Researcher: I have two sequences, each numbered straight along its own chain. The first is the target, a PPOX class probable F420-dependent enzyme of the Rv3369 family, from Actinomycetes: MVTFEQTAQFRRRIADTIVWLTTVTSTGKPAPKPVWFVFDGESFLIFSEPGALKMKHIDANPNVALHFNIAPDGEDVLVVSGTAEVVPDVLPSTAPGYLDKYEAHYPRIGHDRDSVDATYSAAIRVTPTRSWGF
The second is the starting antibody Fv, given as VH and VL: VH: QVQLVQSGAEVKKPGSSVKVSCKAFGGTFSIYVFSWVRQAPGQGLEWMGRIIPTSGYANYAQKFQGRVTLIADKSTNTAYMELSSLRSEDTAVYYCAGRPTITTKYSPDIWGQGTMVTVSS VL: DIQMTQSPSSLSASVGDRVTITCRASQGVLKAVAWYQQKPEKAPKSLIYAASNLQSGVPSRFSGSGSGTDFTLTISSLQPEDFATYYCQQIFYLVHTFGGGTKVEIK

Backbone model:
């Protein structure tokens, strides 16, 4: 891992549909989950149901990793580590770029703008600190 | 530093509406979300709702759903709370409060001075 | 809307006493709890954010702790200027909720 920089690879990968958020459980175990995300130029924003286990994990231990799917040939590897915090008063519809990226998918998952805001009302901010990839 | 200045005291009759203003001075209006909190005489704080000024998205406590409307006017840096169908139990001091967004998480909350609304016949 | 049950509703204490105020949420709110001080005829003042972090300018005799459902505000050595009413608030859910308040009176 090296100090995080917004490389050309990173800038391309923020357009990906999902990233894998790995949190640490109360017993110190890694728990990866695929999540939707946006990057605001400094940090990631991820939205979750308030009762999801990842929320409790982050509240107890802020250390997280984000990794992207690799290309089918095993190339295009990018892993980012950082710290997560639960932040109030940030919603999917009010986060810059979130509607642009995801709103077209809402009907497919049985949602609209209002129901996504009500369901995924817990915001997680991940501040990157280190990364590696090829 | 941002200051919040609220409109003056009002006396209202039952069944009418009141609209309280909260003007922000000395800073960027859009880095805050604005909550409205009321306090009846001798009673505790009661959260009414919150508005995010960049989108106009508002969320209300169940008790006030259908009677309260929150508005943010970015062009005048002013938030508004309108409460309709007033009753005597709506007699209270009404506060606006600005909570920093995630980009300003260490900035203190800011509170208006309060607006007394009295509902009597 | 979730409830925040605050206790005690009032207390009397002497200057120098350790004061403890508790707040219980009806369901888990992680660390998304704030504490406020309110003096008569004044707007509330923020003391603590995220359960345990002191707001800028708040004296170090104030402290907060807790996560999940149980939260505590402590004043380690009560001062005359600490005569006030104290409120907890959860801000984890879309509808924020205040506790009922604790009036601290100086003997």
């Amino acid at each position: 891992m090296v100090t995080f920089e917004q490389t050309a690879q990173f800038r391309r990968r923020i357009a990906d549909t999902i990233v894998w958020l790995t949190t640490v459980t109360s017993t110190g175990k890694p728990a990866p989950k695929p999540v939707w995300f946006v990057f605001d130029g400094e940090s990631f924003l991820i939205f979750s149901e308030p009762g999801a286990l990842k929320m409790k994990h982050i509240d107890a231990n802020p250390n997280v990793a984000l990794h992207f799917n690799i290309a089918p040939d095993g190339e295009d590897v990018l892993v980012v580590s950082g710290t997560a915090e639960v932040v109030p008063d940030v919603l999917p519809s009010t986060a810059p770029g979130y509607l642009d990226k995801y709103e077209a998918h809402y009907p497919r998952i049985g949602h609209d703008r209002d129901s996504v805001d009500a369901t995924y009302s817990a915001a997680i901010r991940v501040t990157p600190t280190r990364s590696w990839g090829f | 530093q941002v200051q919040l200045v609220q409109s003056g005291a009002e006396v209202k009759k039952p069944g009418s509406s009141v609209k309280v203003s909260c003007k922000a001075f000395g800073g960027t209006f859009s880095i805050y979300v604005f909550s409205w909190v009321r306090q009846a005489p001798g009673q505790g704080l009661e959260w009414m709702g919150r508005i995010i000024p960049t989108s106009g998205y508002a969320n209300y406590a169940q008790k006030f759903q259908g009677r309260v409307t929150l508005i943010a006017d970015k062009s005048t840096n002013t938030a508004y709370m309108e409460l309709s169908s007033l009753r005597s139990e709506d007699t209270a001091v009404y506060y606006c409060a600005g909570r920093p967004t995630i980009t300003t998480k260490y900035s203190p909350d800011i509170w208006g001075q309060g607006t007394m609304v009295t509902v009597s016949s | 809307d979730i409830q925040m049950t605050q206790s005690p509703s009032s207390l009397s204490a002497s200057v120098g006493d350790r004061v403890t105020i508790t707040c219980r949420a009806s369901q888990g709110v992680l660390k998304a709890v704030a504490w406020y001080q309110q003096k008569p005829e004044k707007a509330p003042k923020s003391l603590i954010y995220a359960a345990s972090n002191l707001q800028s300018g708040v004296p170090s005799r104030f402290s907060g702790s807790g996560s999940g459902t149980d939260f505590t505000l402590t004043i380690s050595s009560l001062q005359p200027e600490d005569f006030a009413t104290y409120y907890c608030q959860q801000i984890f859910y879309l509808v924020h909720t205040f506790g009922g308040g604790t009036k601290v009176e100086i003997k």
Where does the one sit on the other?

Modeller: In the model, VH gathers around target Asp89. Arg50 and Arg99 form salt bridges with it and Val33 rests against it, while Ile52 meets Thr94 and Tyr57 meets Leu91. VL covers a greasier patch: Phe92 lies against target Pro50, Val86 and Ala122, Ile91 against Pro88, and Leu94 against Leu91 and Ser121. At its edge, VL Leu30, Lys31 and Ser67 gather at Asp59. These structures are modelled, and every verdict I give on binding rests on a computed estimate of the interface, not a measurement. Whether any of these antibodies really binds is unknown.

Researcher: Start with a variant carrying two swaps, V33K in VH and K31L in VL. Val33 touches target Asp89, and Lys31 hydrogen-bonds to Asp59 through both backbone and side chain. Is the pair likely to strengthen binding?

Modeller: No, it probably weakens it, and by a large margin, so the parent sequence stands. The model no longer settles on a reliable placement for either new residue. Leu31 has no charge to offer acidic Asp59, which may contribute, but the two swaps can't be separated.

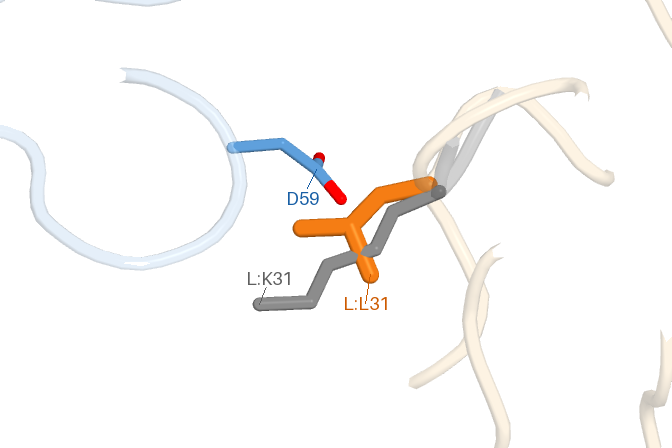
VL K31L beside target Asp59, with the variant laid onto the earlier design's pose; the old side chain is gray, the new one orange and the target blue. Each close-up shows one of several predicted models, with close polar atoms joined by dashes; the text goes by what most predictions agree on, which may be fewer bonds.

Researcher: Next, I52A in VH with F92W in VL. Ile52 sits against target Thr94, and Phe92 fills the patch of Pro50, Val86 and Ala122. Good or bad for binding?

Modeller: Bad, and strongly so in the prediction; the parent sequence is unchanged. Again neither new side chain has a dependable position. One swap removes apolar bulk and the other adds aromatic bulk, so either could disturb the fit, and the result doesn't say which does.

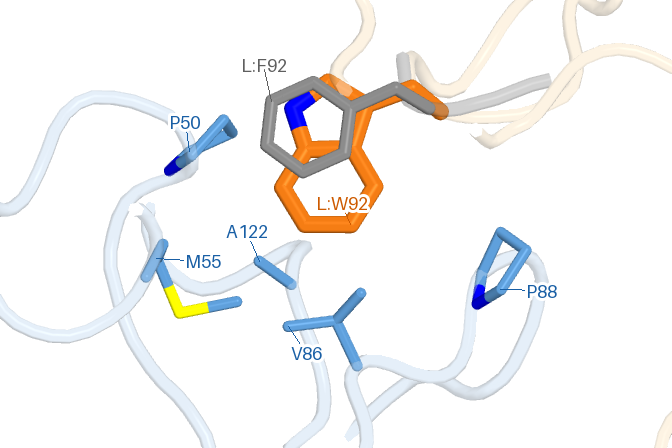
VL F92W near target Pro50, Met55, Val86, Pro88 and Ala122.

Researcher: Now two VH swaps, V33A and I102L. Val33 lies against target Asp89, while Ile102 only grazes Arg125. I'm curious whether this pair leaves the target bound more firmly than the parent sequence does.

Modeller: Yes, more firmly, by prediction, and this variant becomes the parent sequence. Ala33 keeps the Asp89 contact, Leu102 now rests on target Pro96, and neighbouring VH Thr101 reaches Asp89. The new apolar contact at Pro96 plausibly helps, though the gain belongs to the pair.

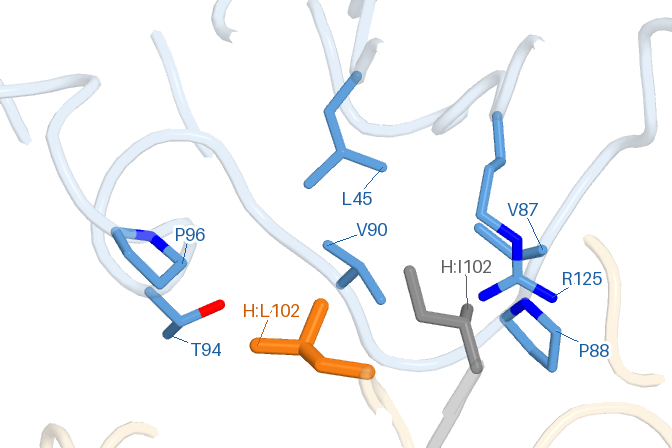
VH I102L near target Leu45, Val87, Pro88, Val90, Thr94, Pro96 and Arg125.

Researcher: Thr101 in VH now touches target Asp89, and Tyr93 in VL touches Pro50. Should T101F together with Y93M be considered a gain-of-binding variant?

Modeller: No, it is predicted to lose binding, and heavily. The parent sequence stays. Phe101 actually touches more, reaching Asp89, Val90 and Thr94, and Met93 still meets Pro50. But VL Phe92 loses Ala122, perhaps a sign that the added bulk shifts the fit. Which swap does the harm is unresolved.

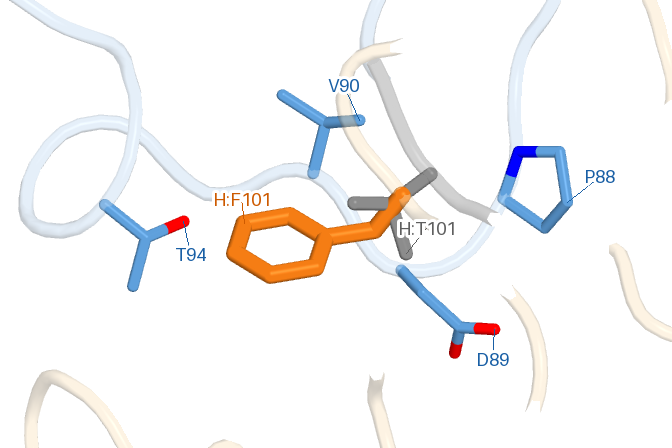
VH T101F near target Pro88, Asp89, Val90 and Thr94.

Researcher: Imagine a version that differs from the parent sequence only by L102Y in VH, where Leu102 rests on target Pro96. How would its affinity compare?

Modeller: Lower than the parent sequence's, the model expects, so Leu102 stays. Tyr102 keeps Pro96 and its side chain adds a hydrogen bond to the backbone of Thr94. That bond evidently doesn't pay for the change; a larger, more polar side chain may simply suit this spot less well than leucine.

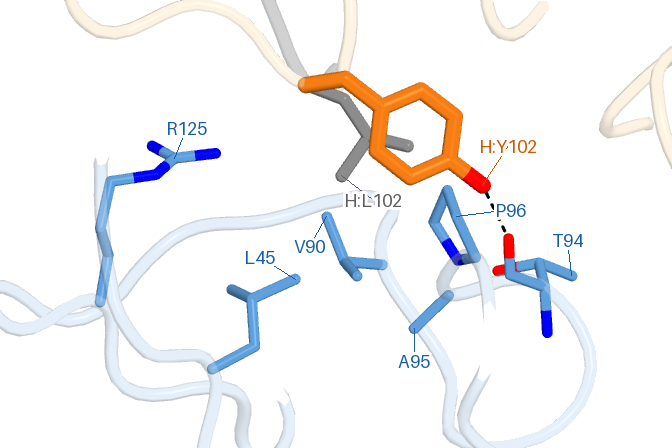
VH L102Y near target Leu45, Val90, Thr94, Ala95, Pro96 and Arg125.

Researcher: Take VL Phe92 alone, against target Pro50, Val86 and Ala122. Is F92R likely to strengthen binding?

Modeller: No, it probably weakens it severely, and Phe92 is kept. The modelled complex loses any trustworthy placement for Arg92. The likely reason is polarity: a charged side chain replaces an aromatic one among mostly apolar neighbours. This is a single swap, so the loss is its own.

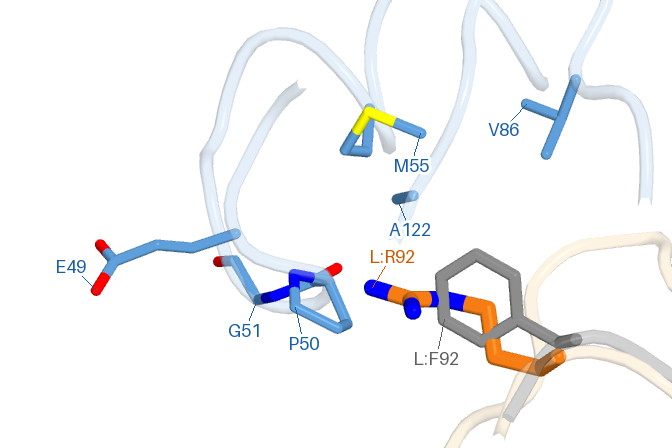
VL F92R near target Glu49, Pro50, Gly51, Met55, Val86 and Ala122, with the variant laid onto the earlier design's pose.

Researcher: VL Leu30 touches target Met55, Lys56 and Asp59. Good or bad for binding: L30V?

Modeller: Good, according to the prediction, and Val30 joins the parent sequence. It keeps Asp59 and gains Val86, while VL Leu94 picks up a contact with Ala118. Val30 gives up Met55 and Lys56 here, so the benefit isn't a matter of touching more. A smaller apolar side chain may just fit better.

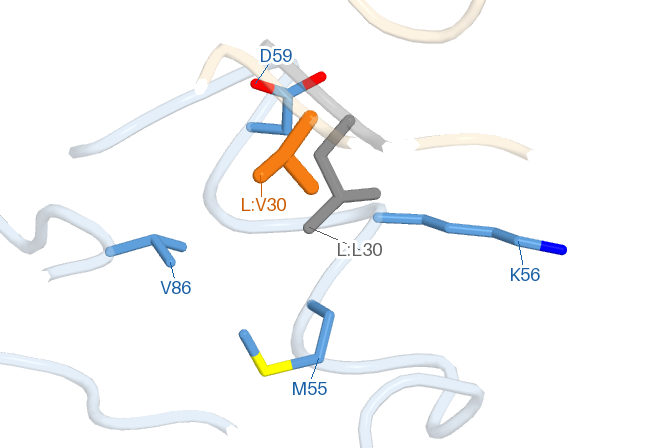
VL L30V near target Met55, Lys56, Asp59 and Val86.

Researcher: Two polar swaps in VH, T54Q and T103E. Thr54 only brushes target Thr94, and Thr103 only brushes Arg125. Does this variant hold the target more firmly than the parent sequence does?

Modeller: No, less firmly, by the model's estimate, so both threonines stay. Gln54 gains a side-chain hydrogen bond to the backbone of Thr94, and the backbone of Glu103 bonds to Arg125. Those gains don't explain a loss. The one visible cost is that VL Leu94 lets go of Ala118, and the swaps can't be judged apart.

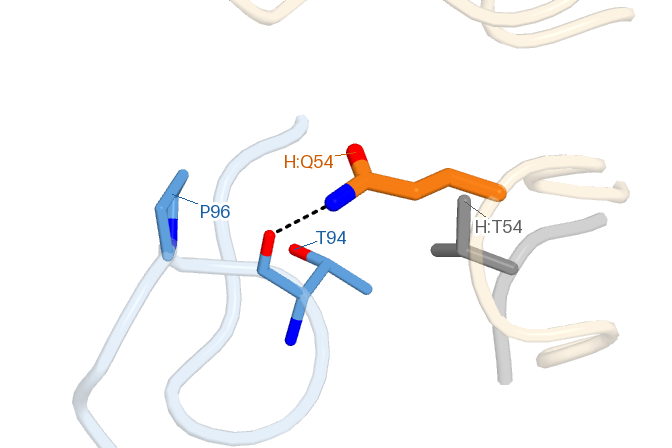
VH T54Q near target Thr94 and Pro96.

Researcher: VH Tyr57 lies against target Leu91 and Asp117. Should Y57P count as a gain-of-binding variant?

Modeller: Yes, it is predicted to gain binding, and Pro57 enters the parent sequence. The proline leaves Leu91 and Asp117 and rests on Asp114 instead. Losing a large aromatic ring doesn't hurt here; a compact side chain may suit this edge better, though the contacts alone don't prove it.

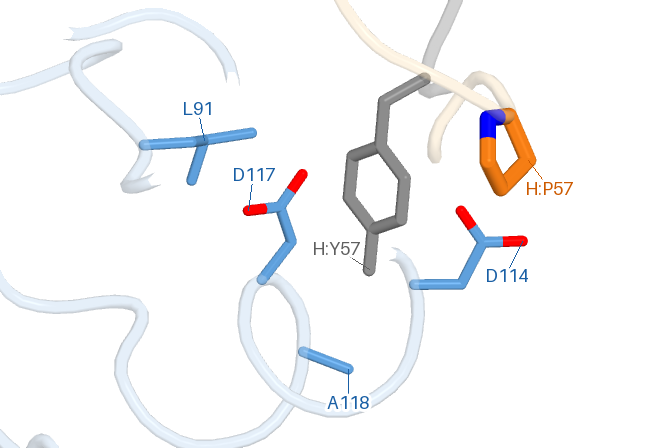
VH Y57P near target Leu91, Asp114, Asp117 and Ala118.

Researcher: Suppose the only difference from the parent sequence is T104P in VH. Thr104 makes just glancing contact with target Glu42, Glu85 and Arg125. How does the affinity compare?

Modeller: Comparable, roughly unchanged in the prediction, so Thr104 is retained. Pro104 grazes the same three residues. With so little contact before or after, there is probably little for this swap to alter.

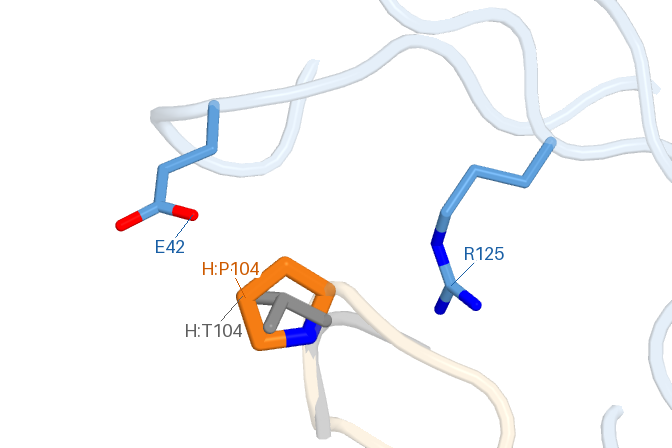
VH T104P near target Glu42 and Arg125.

Researcher: VL Ala32 has no steady contact with the target. Is A32V likely to strengthen binding by filling that space?

Modeller: No, it is probably neutral, and the parent sequence keeps Ala32. Val32 does reach target Val86 and Pro88, as an apolar side chain might. But neighbouring VL Lys31 loses its backbone hydrogen bond to Asp59, which may cancel the benefit.

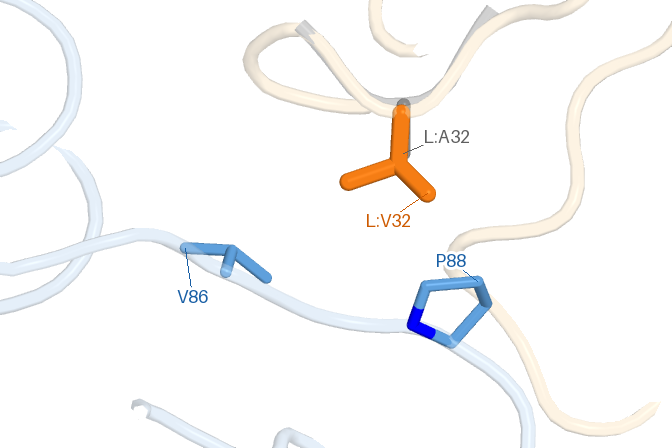
VL A32V near target Val86 and Pro88.

Researcher: Back to VH position 57, where Pro57 now rests on target Asp114. P57V: good or bad for binding?

Modeller: Neither good nor bad, as far as the model can tell, so Pro57 remains. Val57 only skims Leu91, Ser93 and Asp117. Elsewhere contacts trade places: VH Arg50 packs more closely on Asp89 while Ile52 leaves it, and VL Leu94 exchanges Ala118 for Leu91. The gains and losses seem to balance.

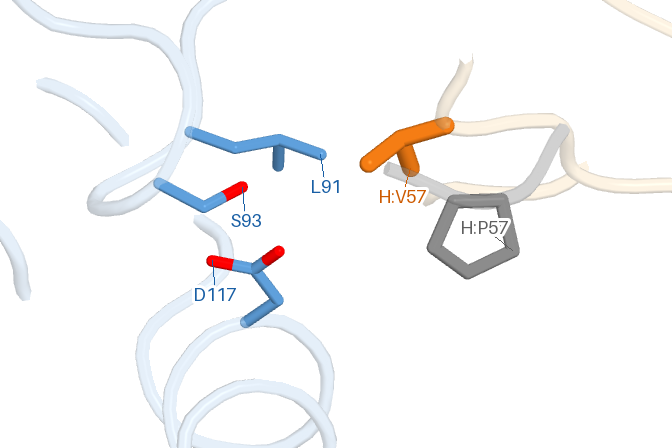
VH P57V near target Leu91, Ser93 and Asp117, with the old binder laid onto the new pose.

Researcher: Two more swaps in VH, T101V and K105G. Thr101 touches target Asp89, and Lys105 lightly touches Glu85 and Arg125. I'd like to know whether the target is bound more firmly than by the parent sequence.

Modeller: Less firmly, the prediction says, and neither swap is kept. Val101 still touches Asp89, but Gly105 has no steady contact at all. Losing a positive charge near Glu85 could matter, yet Thr101 also gives up its polar group, so the blame stays shared.

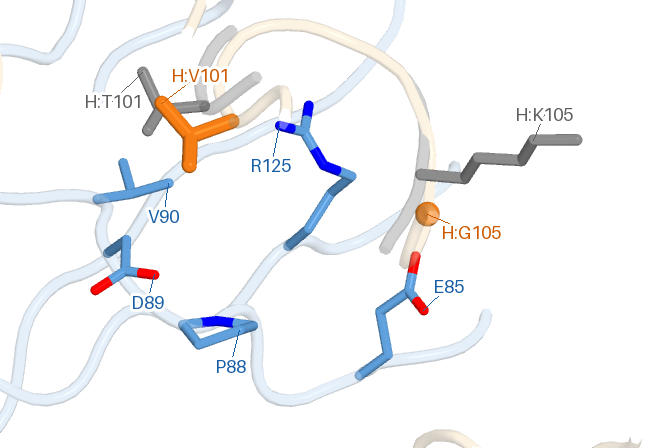
VH T101V and K105G near target Glu85, Pro88, Asp89, Val90 and Arg125.

Researcher: Then P57L with L102P, both in VH. Pro57 rests on target Asp114 and Leu102 on Pro96. Does this variant gain binding?

Modeller: No, it is expected to lose binding, and the parent sequence holds. Leu57 moves to Leu91 and Asp117, while Pro102 leaves Pro96 and merely grazes Val90. VH Tyr106 also loses Pro88, and VL Leu94 moves from Ala118 to Leu91. The lost apolar contact at Pro96 is a plausible factor, but the pair hides each swap's share.

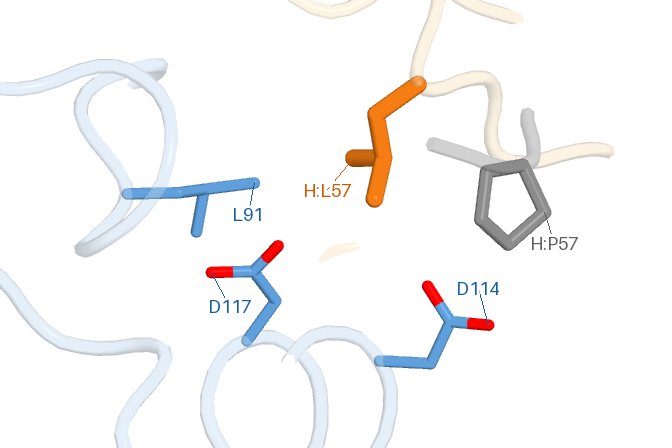
VH P57L near target Leu91, Asp114 and Asp117.

Researcher: VH Ile52 now touches target Asp89, Leu91 and Thr94. Picture the parent sequence with I52Y as its only swap. What happens to its affinity?

Modeller: It is lower in the prediction, so Ile52 stays. Tyr52 touches the same three residues, and VH Thr104 even gains Glu42, but Pro57 loses Asp114. A bulkier, more polar side chain may fit less comfortably here; the contact list alone doesn't settle it.

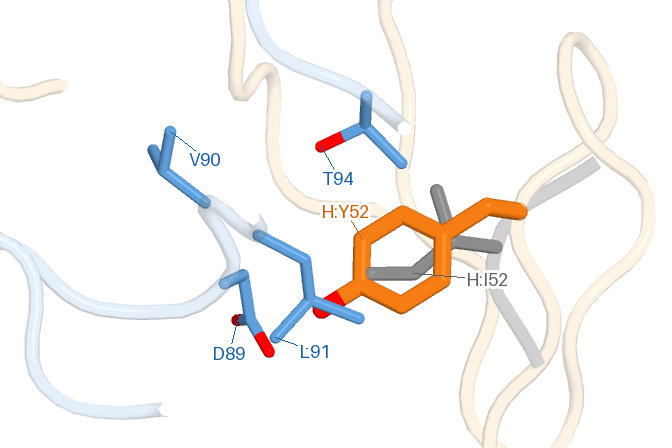
VH I52Y near target Asp89, Val90, Leu91 and Thr94.

Researcher: One acidic option at VH position 57, where proline sits on target Asp114. Is P57E likely to strengthen binding?

Modeller: No, it probably weakens it, and proline is kept. Glu57 touches Leu91 but brings its negative charge close to Asp114 and Asp117, and repulsion between like charges is the likely reason. VH Tyr106 also loses Pro88, and VL Leu94 loses Ala118.

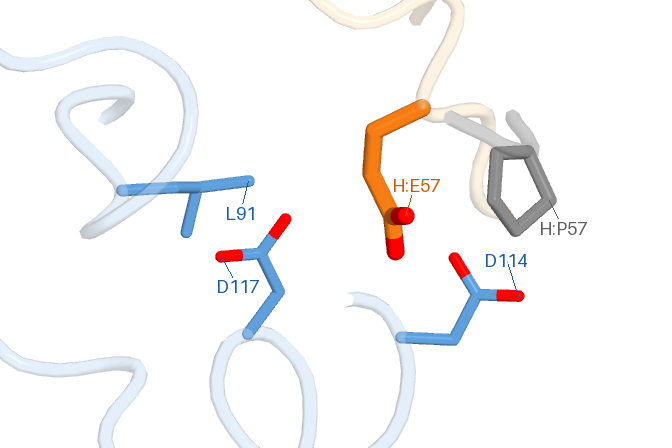
VH P57E near target Leu91, Asp114 and Asp117.

Researcher: Now P57V in VH again, this time with I91L in VL. Pro57 rests on target Asp114, and VL Ile91 on Pro88. Good or bad?

Modeller: Neither; predicted binding is about the same, and the parent sequence is unchanged. VL Leu91 keeps Pro88, as expected from a side chain of similar size and greasiness. Val57 again only skims its surroundings, namely target Leu91, Ser93, Thr94 and Asp117. VH Arg50 packs on Asp89, while VL Leu94 loses Ala118.

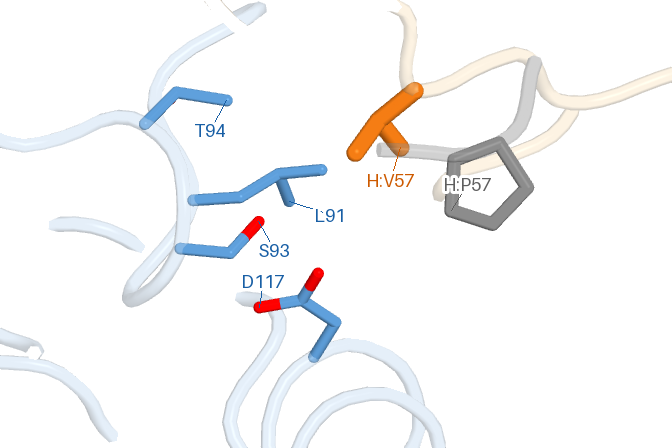
VH P57V near target Leu91, Ser93, Thr94 and Asp117, with the old binder laid onto the new pose.

Researcher: Which design stands as the overall best?

Modeller: The parent sequence as it now is, with V33A, Y57P and I102L in VH and L30V in VL. It is predicted to bind far better than the starting antibody, and its modelled interface is confident. The full design, VH then VL: VH: QVQLVQSGAEVKKPGSSVKVSCKAFGGTFSIYAFSWVRQAPGQGLEWMGRIIPTSGPANYAQKFQGRVTLIADKSTNTAYMELSSLRSEDTAVYYCAGRPTLTTKYSPDIWGQGTMVTVSS VL: DIQMTQSPSSLSASVGDRVTITCRASQGVVKAVAWYQQKPEKAPKSLIYAASNLQSGVPSRFSGSGSGTDFTLTISSLQPEDFATYYCQQIFYLVHTFGGGTKVEIK

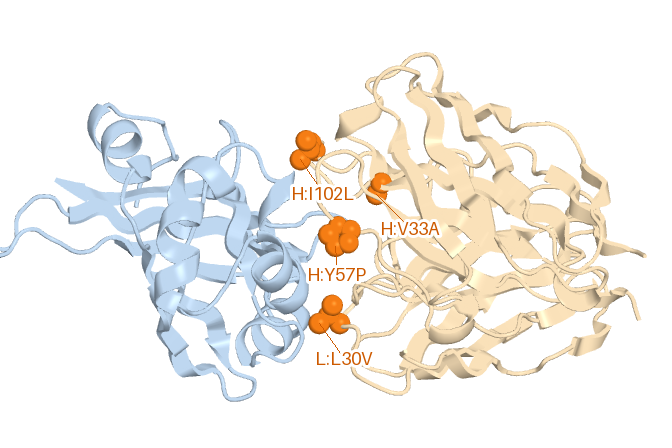
The whole final complex, with the target pale blue, the binder pale orange, and the side chains that differ from the start shown as orange spheres.

Researcher: So what does this target want from a binder?

Modeller: The predictions favor positive charge facing target Asp89, supplied by VH Arg50 and Arg99, though neither is ever varied here. Around them they favor modest side chains: isoleucine at VH 52, where tyrosine alone does worse, and leucine at VH 102, again over tyrosine. Alanine at VH 33 and threonine at VH 101 look suitable, but every swap there comes with another, so that evidence is softer.

Researcher: And the VL side?

Modeller: Phe92 looks central. The patch of Pro50, Val86 and Ala122 favors an apolar aromatic side chain, and arginine there is predicted to be ruinous; tryptophan fails too, but only alongside another swap. At VL 30, valine is favored over leucine. Lys31 seems worth keeping opposite Asp59, with the caution that its only swap is also part of a pair.

Researcher: Where is there freedom, and what should I avoid?

Modeller: VH 57 accepts proline or valine about equally, and proline is favored over tyrosine. VH 104 and VL 32 also tolerate change. Avoid acids at VH 57, close to Asp114 and Asp117, and avoid charge in the Phe92 patch. Be wary, too, of counting contacts: several variants here gain a hydrogen bond or a wider touch and are still predicted to bind worse.